The target is a conserved cytoplasmic protein from Staphylococcaceae, possibly just one domain of it.

Target sequence: MNNEELESRLLLIKQSIDVLQEELAPNLKTKDLVLLRYGYNVDEIKQLNNYLFRLTTENKKITKSEIKSKLCEIRNLPEIPMGQVNDVLEGYRLTC

Starting nanobody, numbered sequentially along the chain: QVQLVQSGGGLVQAGGSLRLSCAASVRGFYIAPMGWYRQAPGKQRELVADINYRGETHYADSGKGRFTISRDNAKNTVYLQMNRLKPEDTAVYYCHATLFGSEHNHAWGQGTQVTVSS

Structure prediction before any mutation:
């Protein structure tokens, strides 16, 4: 199976999961569903997990603004909406 | 490979309206979140609005109440309706998409100038 065929099959799977979630569990925001919905890749997930593990190990109080800044860095985007930050926090079972 | 082709933009007087369009020219791929960013001279590129595949929207405060993002999934096209434009809205507007199943994580449109005269 070539890369184009694999990517096409993965996209179809993602779309199917999105439809099922919308129809059956629209408010479900588990970690993997959130990461899939926003299109986090393997490297971004590694960076995010490492960051969040370090925060919990240091028992550090964090703000949503700090989380947003880090997610922008990880995702290589100038800005992300606060809704994405909120969904990531919910998926990882974190509060600020 | 996903390519984002922007249309719309131009010169408009304050109080006027513009509609920006961004079409994904890709066979067989879907783009999860799509959105609009803008960059004024000497400033960082900032988020204007985004919309996910389910149609959930988010707006930056600067355009809230004046800008509306919408999506036509059948055409892989996202729109930004900008009403009651102000000179402060003058910028190059960029379409953005987060790619799923691609070697590249992000796609950017070529940019379109929006100029709002007082």

All structures and binding outcomes here are computed, and none has been measured.

Round 1 tries F100->P in CDR3, and predicted affinity decreases. The phenylalanine rests against target L10, L11, K14 and L36, whereas the proline variant cannot be placed reliably. Proline probably covers too little of this greasy patch and may distort the loop.

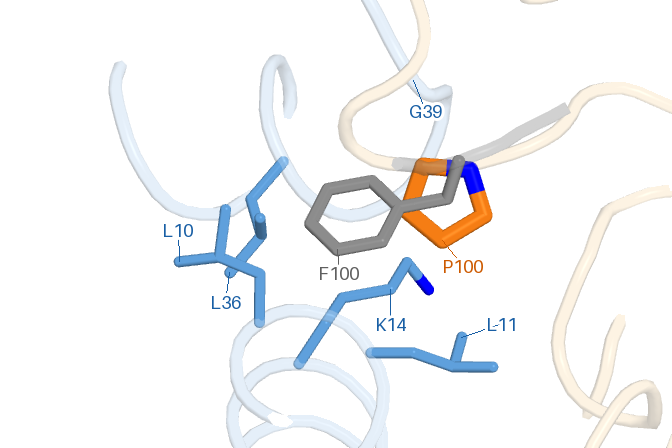
F100->P beside target L10, L11, K14 and L36, with the old side chain gray, the new one orange and target residues blue. In every panel, a dashed line is a polar contact in that particular model; a bond that most other predictions lack is treated as absent in the text.

In round 2, G101->L gives a better predicted binder and becomes the baseline. Glycine only grazes target E7, while leucine lies against E7 and L10, likely burying more of that helix's nonpolar surface.

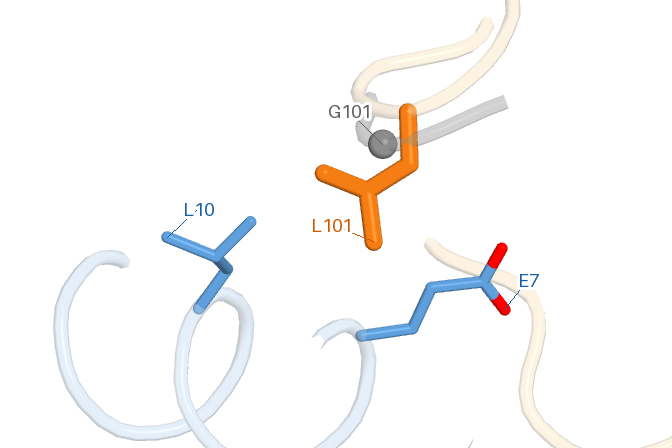
G101->L with target E7 and L10.

Round 3 combines G28->Y/Y30->F/P33->T in CDR1, with a neutral predicted effect. Binder F30 makes fuller contact with target L11, but Y28 and T33 find no lasting partner. The baseline stays.

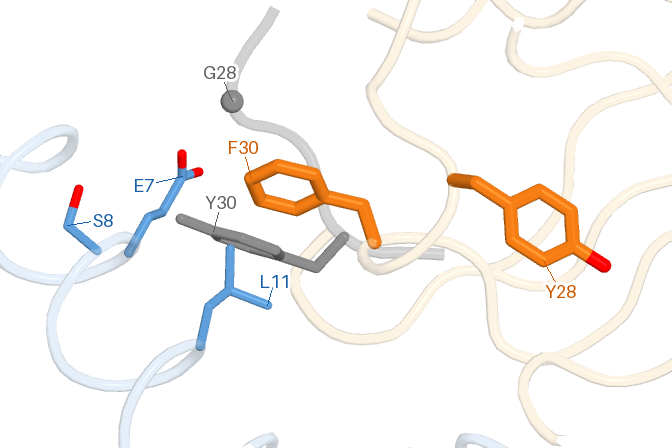
Y30->F and G28->Y near target E7, S8 and L11.

N105->L comes out behind in the prediction in round 4. The CDR3 asparagine hydrogen-bonds to target E44 and the G39 backbone and touches N41. Leucine cannot form those bonds, which may be why its binding mode is uncertain.

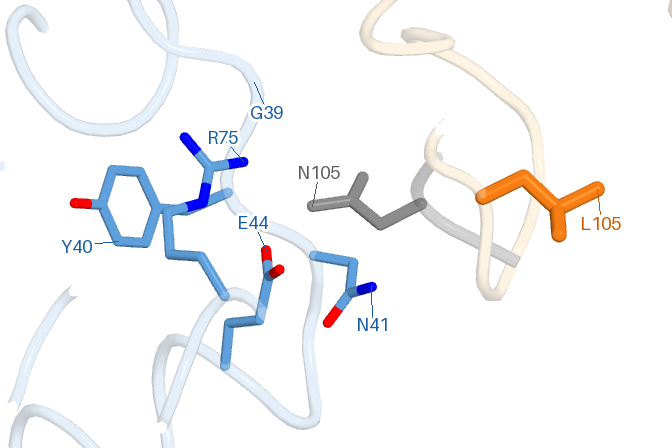
N105->L with target G39, N41 and E44.

With D50->Q/Y53->L/F100->L in round 5, predicted affinity is about unchanged, so the baseline holds. Binder Q50 leans further onto target P81, L53 loses tyrosine's faint contact with Q15 and D18, and L100 keeps K14 but not L36. Small gains and losses may cancel.

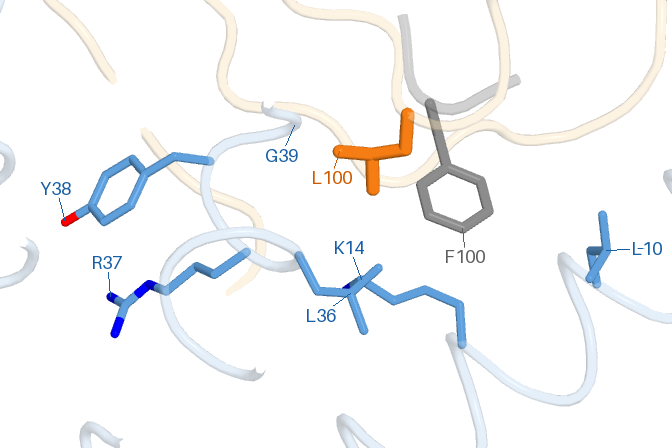
F100->L with target L10, K14 and L36.

Round 6, H106->W, is predicted to bind much more weakly. The CDR3 histidine hydrogen-bonds to the backbone of target R75 and sits against L77. Tryptophan yields no dependable model of the complex, perhaps because it is too bulky here.

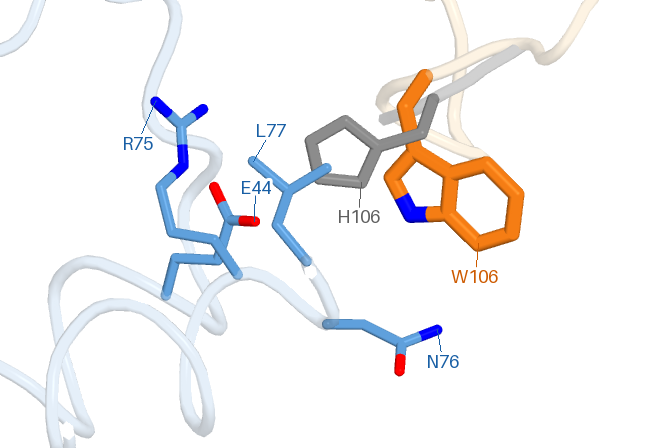
H106->W near target R75, N76 and L77.

F100->M comes out level in the prediction in round 7 and is not kept. Methionine retains target K14 while losing L36, suggesting that a sizeable nonpolar side chain can serve without being aromatic.

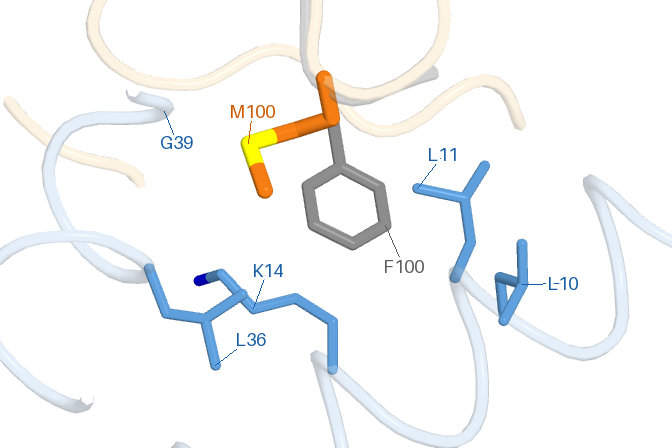
F100->M with target K14 and L36.

Round 8 tests H106->N, and predicted affinity increases greatly. Asparagine preserves the contacts with target L77 and the R75 backbone and adds a hydrogen bond to the N76 backbone. A compact amide seems well matched to this stretch of exposed main chain. Binder E103 also gains a backbone hydrogen bond to target N41. This is the new baseline.

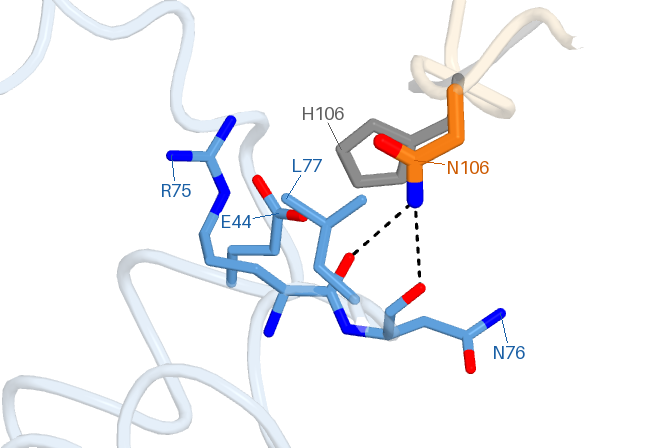
H106->N with target R75, N76 and L77.

For N52->L in round 9, the predicted effect is positive, and the mutation is carried forward. The CDR2 asparagine has no stable partner, but leucine nestles against target R37 and Y38, plausibly using the arginine's aliphatic stem and the tyrosine's ring. Binder P33 also closes onto Y38.

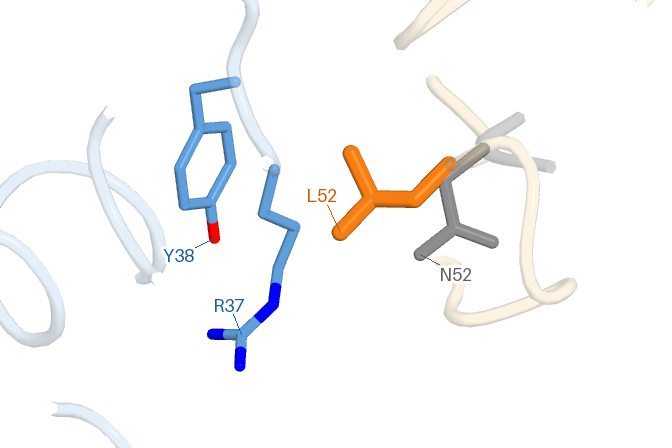
N52->L with target R37 and Y38.

In round 10, Y30->R/R54->G/S102->M/E103->S is predicted to bind more tightly and takes over as the baseline. Binder R30 forms a salt bridge with target E7 and touches L11. Removing binder R54 gives up most contact with target E22 but ends a like-charge encounter with R37, which now pairs with binder E56. M102 gains a backbone hydrogen bond to target N41, and S103 keeps one. Better charge matching is a plausible cause, though no single mutation can be credited.

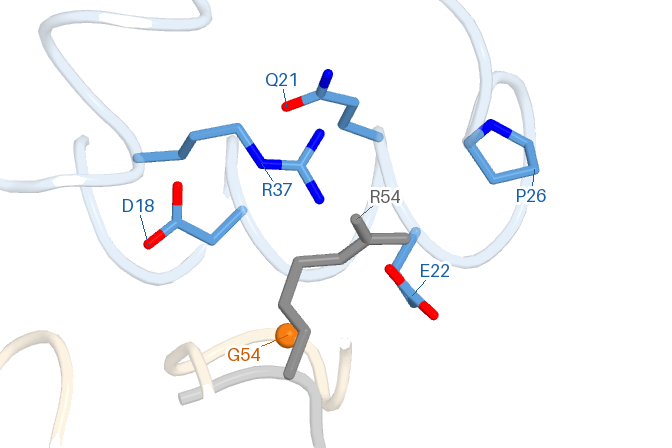
R54->G near target D18, E22 and R37.

Round 11 brings D50->Y/Y53->R/H96->L/N105->D, a much poorer predicted binder. Binder Y50 adds contact with target Y38, R53 trades Q15 and V19 for a salt bridge to E22, and L96 stays against L77. D105 loses the hydrogen bond to target E44. Putting an acid near that glutamate is a reasonable suspect, but it is not tested alone.

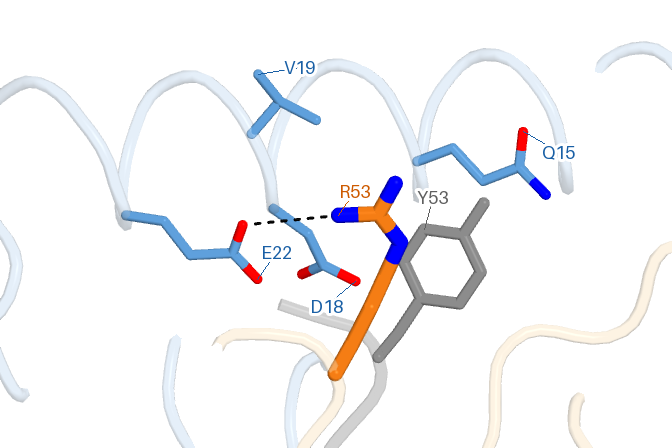
Y53->R with target Q15, D18, V19 and E22.

L52->E falls far behind in the prediction in round 12. Glutamate makes a salt bridge to target R37 and a hydrogen bond to Y38, but gives up leucine's nonpolar contact with R37 and approaches the negative D87. Repulsion and the cost of burying a charge probably outweigh the new bonds.

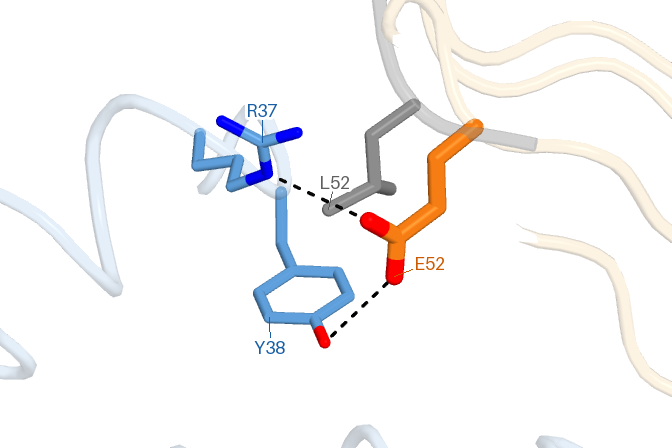
L52->E with target R37 and Y38.

Round 13 introduces P33->I/Y53->F/N105->R, and predicted affinity increases, making this the baseline. Binder I33 maintains contact with target Y38, and F53 keeps Q15 and V19 while releasing D18. R105 turns the hydrogen bond with target E44 into a salt bridge, touches N41 and bonds to the G39 backbone, although target R75 carries the same charge nearby. The arginine changes the contacts most, but its share of the gain is not isolated.

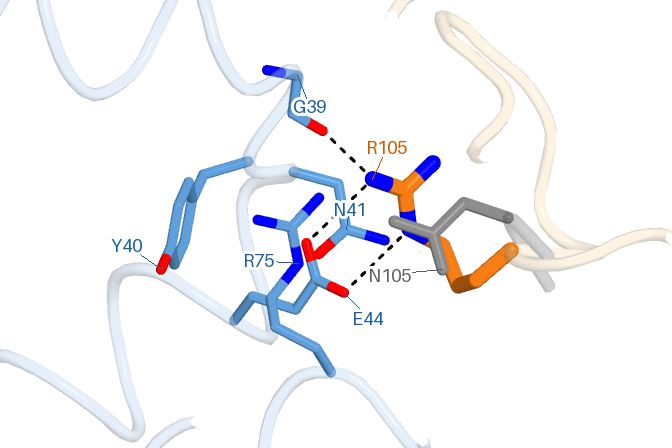
N105->R with target G39, N41, E44 and R75.

The predicted effect of L52->Y/F53->M/G55->Y/R105->Y in round 14 is strongly negative. Binder Y52 holds target Y38 but loses R37, and M53 holds Q15 but loses V19. Neither Y55 nor Y105 engages the target consistently, so the salt bridge to E44 disappears. Any of these losses could contribute.

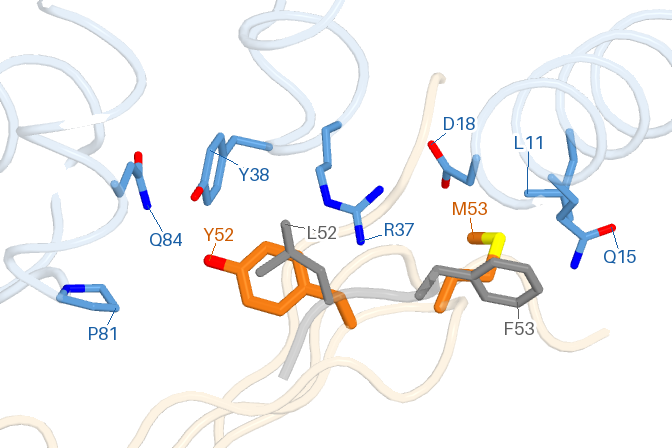
F53->M and L52->Y near target Q15, R37 and Y38.

In round 15, T98->E is predicted to bind far more weakly. The CDR3 threonine only skims target Y38, R75 and L77, while glutamate forms a salt bridge with R75. Meanwhile, binder W108 loses target L77, and binder R30 loses its close fit against E7. The contacts do not fully explain so large a drop, though a longer, charged residue may be hard to accommodate.

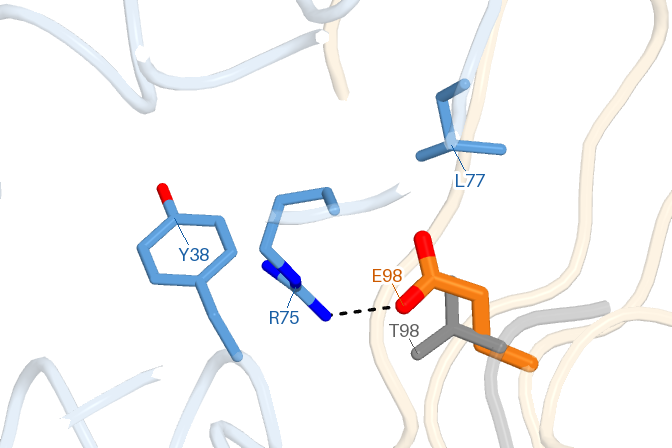
T98->E with target Y38, R75 and L77.

Round 16, G55->K/H96->V/T98->W, comes out well behind in the prediction. In the baseline, binder H96 rests on target L77, while G55 and T98 make only glancing contacts. The variant has no trustworthy bound arrangement. Crowding at 98 would fit the previous round, but the other mutations may matter too.

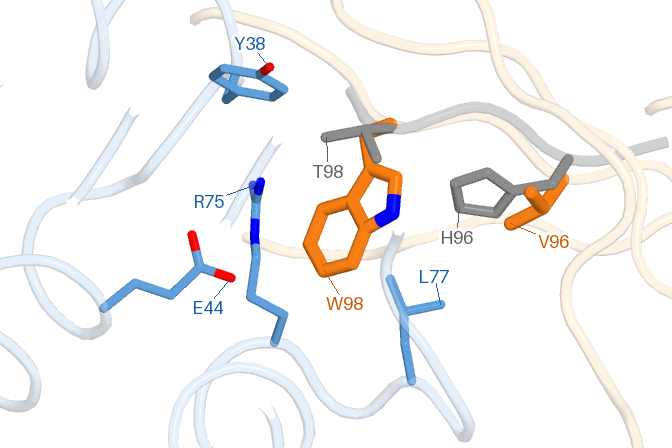
T98->W and H96->V near target Y38, R75 and L77.

F53->M/G55->I/L101->F/R105->H is a poorer predicted binder in round 17. Binder M53 slips off target Q15 and V19, I55 merely brushes E22, and F101 keeps L10 and L11 without E7. H105 retains none of arginine's contacts with target G39, N41 and E44. The decline is likely tied to these losses, in unknown proportions.

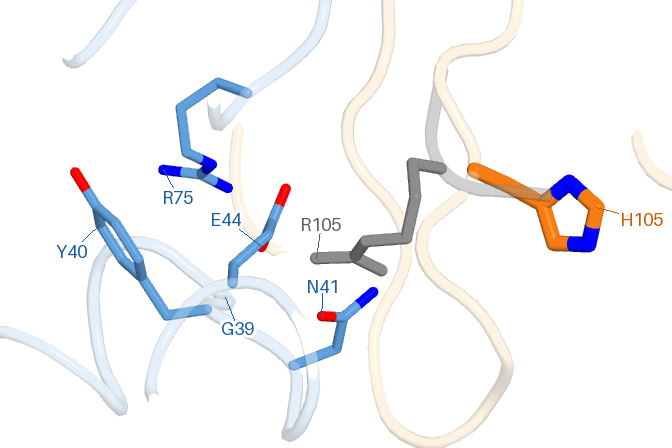
R105->H with target G39, N41 and E44.

With L52->V in round 18, predicted affinity decreases. Valine still meets target R37 and Y38, but neighboring binder F53 shifts from V19 to D18. The shorter side chain may fill the space less well, although the contacts alone do not settle it.

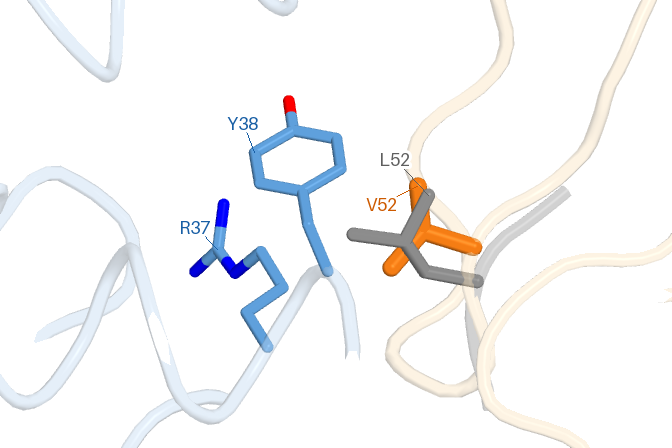
L52->V with target R37 and Y38.

The best design is the round 13 baseline, a far better predicted binder than the starting nanobody, with a confidently modelled interface. It carries Y30->R/P33->I/N52->L/Y53->F/R54->G/G101->L/S102->M/E103->S/N105->R/H106->N.

Final sequence: QVQLVQSGGGLVQAGGSLRLSCAASVRGFRIAIMGWYRQAPGKQRELVADILFGGETHYADSGKGRFTISRDNAKNTVYLQMNRLKPEDTAVYYCHATLFLMSHRNAWGQGTQVTVSS

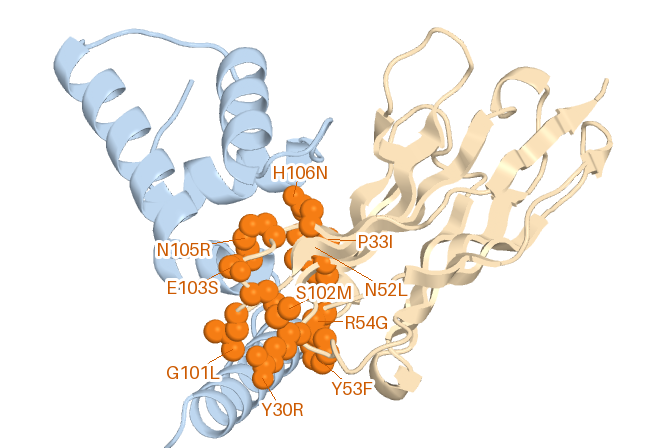
The final complex, with the target pale blue, the binder pale orange and the side chains that differ from the start shown as orange spheres.

The predictions favor nonpolar side chains over two target patches. One is L10, L11, K14 and L36, covered by leucine at binder position 101 and phenylalanine at 100, where methionine is tolerated. The other is R37 and Y38, where leucine at binder 52 does better than asparagine, valine or glutamate. Binder I33 and F53, both introduced with other mutations, extend the coverage to target Y38, Q15 and V19.

Polar positions appear to need well-placed partners. Asparagine at binder 106, bonding to the backbone of target R75 and N76, gives the largest predicted gain from one mutation. Position 105 seems to want a hydrogen-bond donor that reaches target E44, such as asparagine or arginine. Binder R30 and E56 pair with target E7 and R37, while framework residues Y37, R45, L47 and W108 hold the target loop from L77 to P81.

The predictions argue against proline at binder 100, leucine at 105, tryptophan at 106 and glutamate at 52 or 98. Both glutamates form a new salt bridge and still lower predicted affinity sharply, so an opposite charge nearby is not enough to justify a mutation.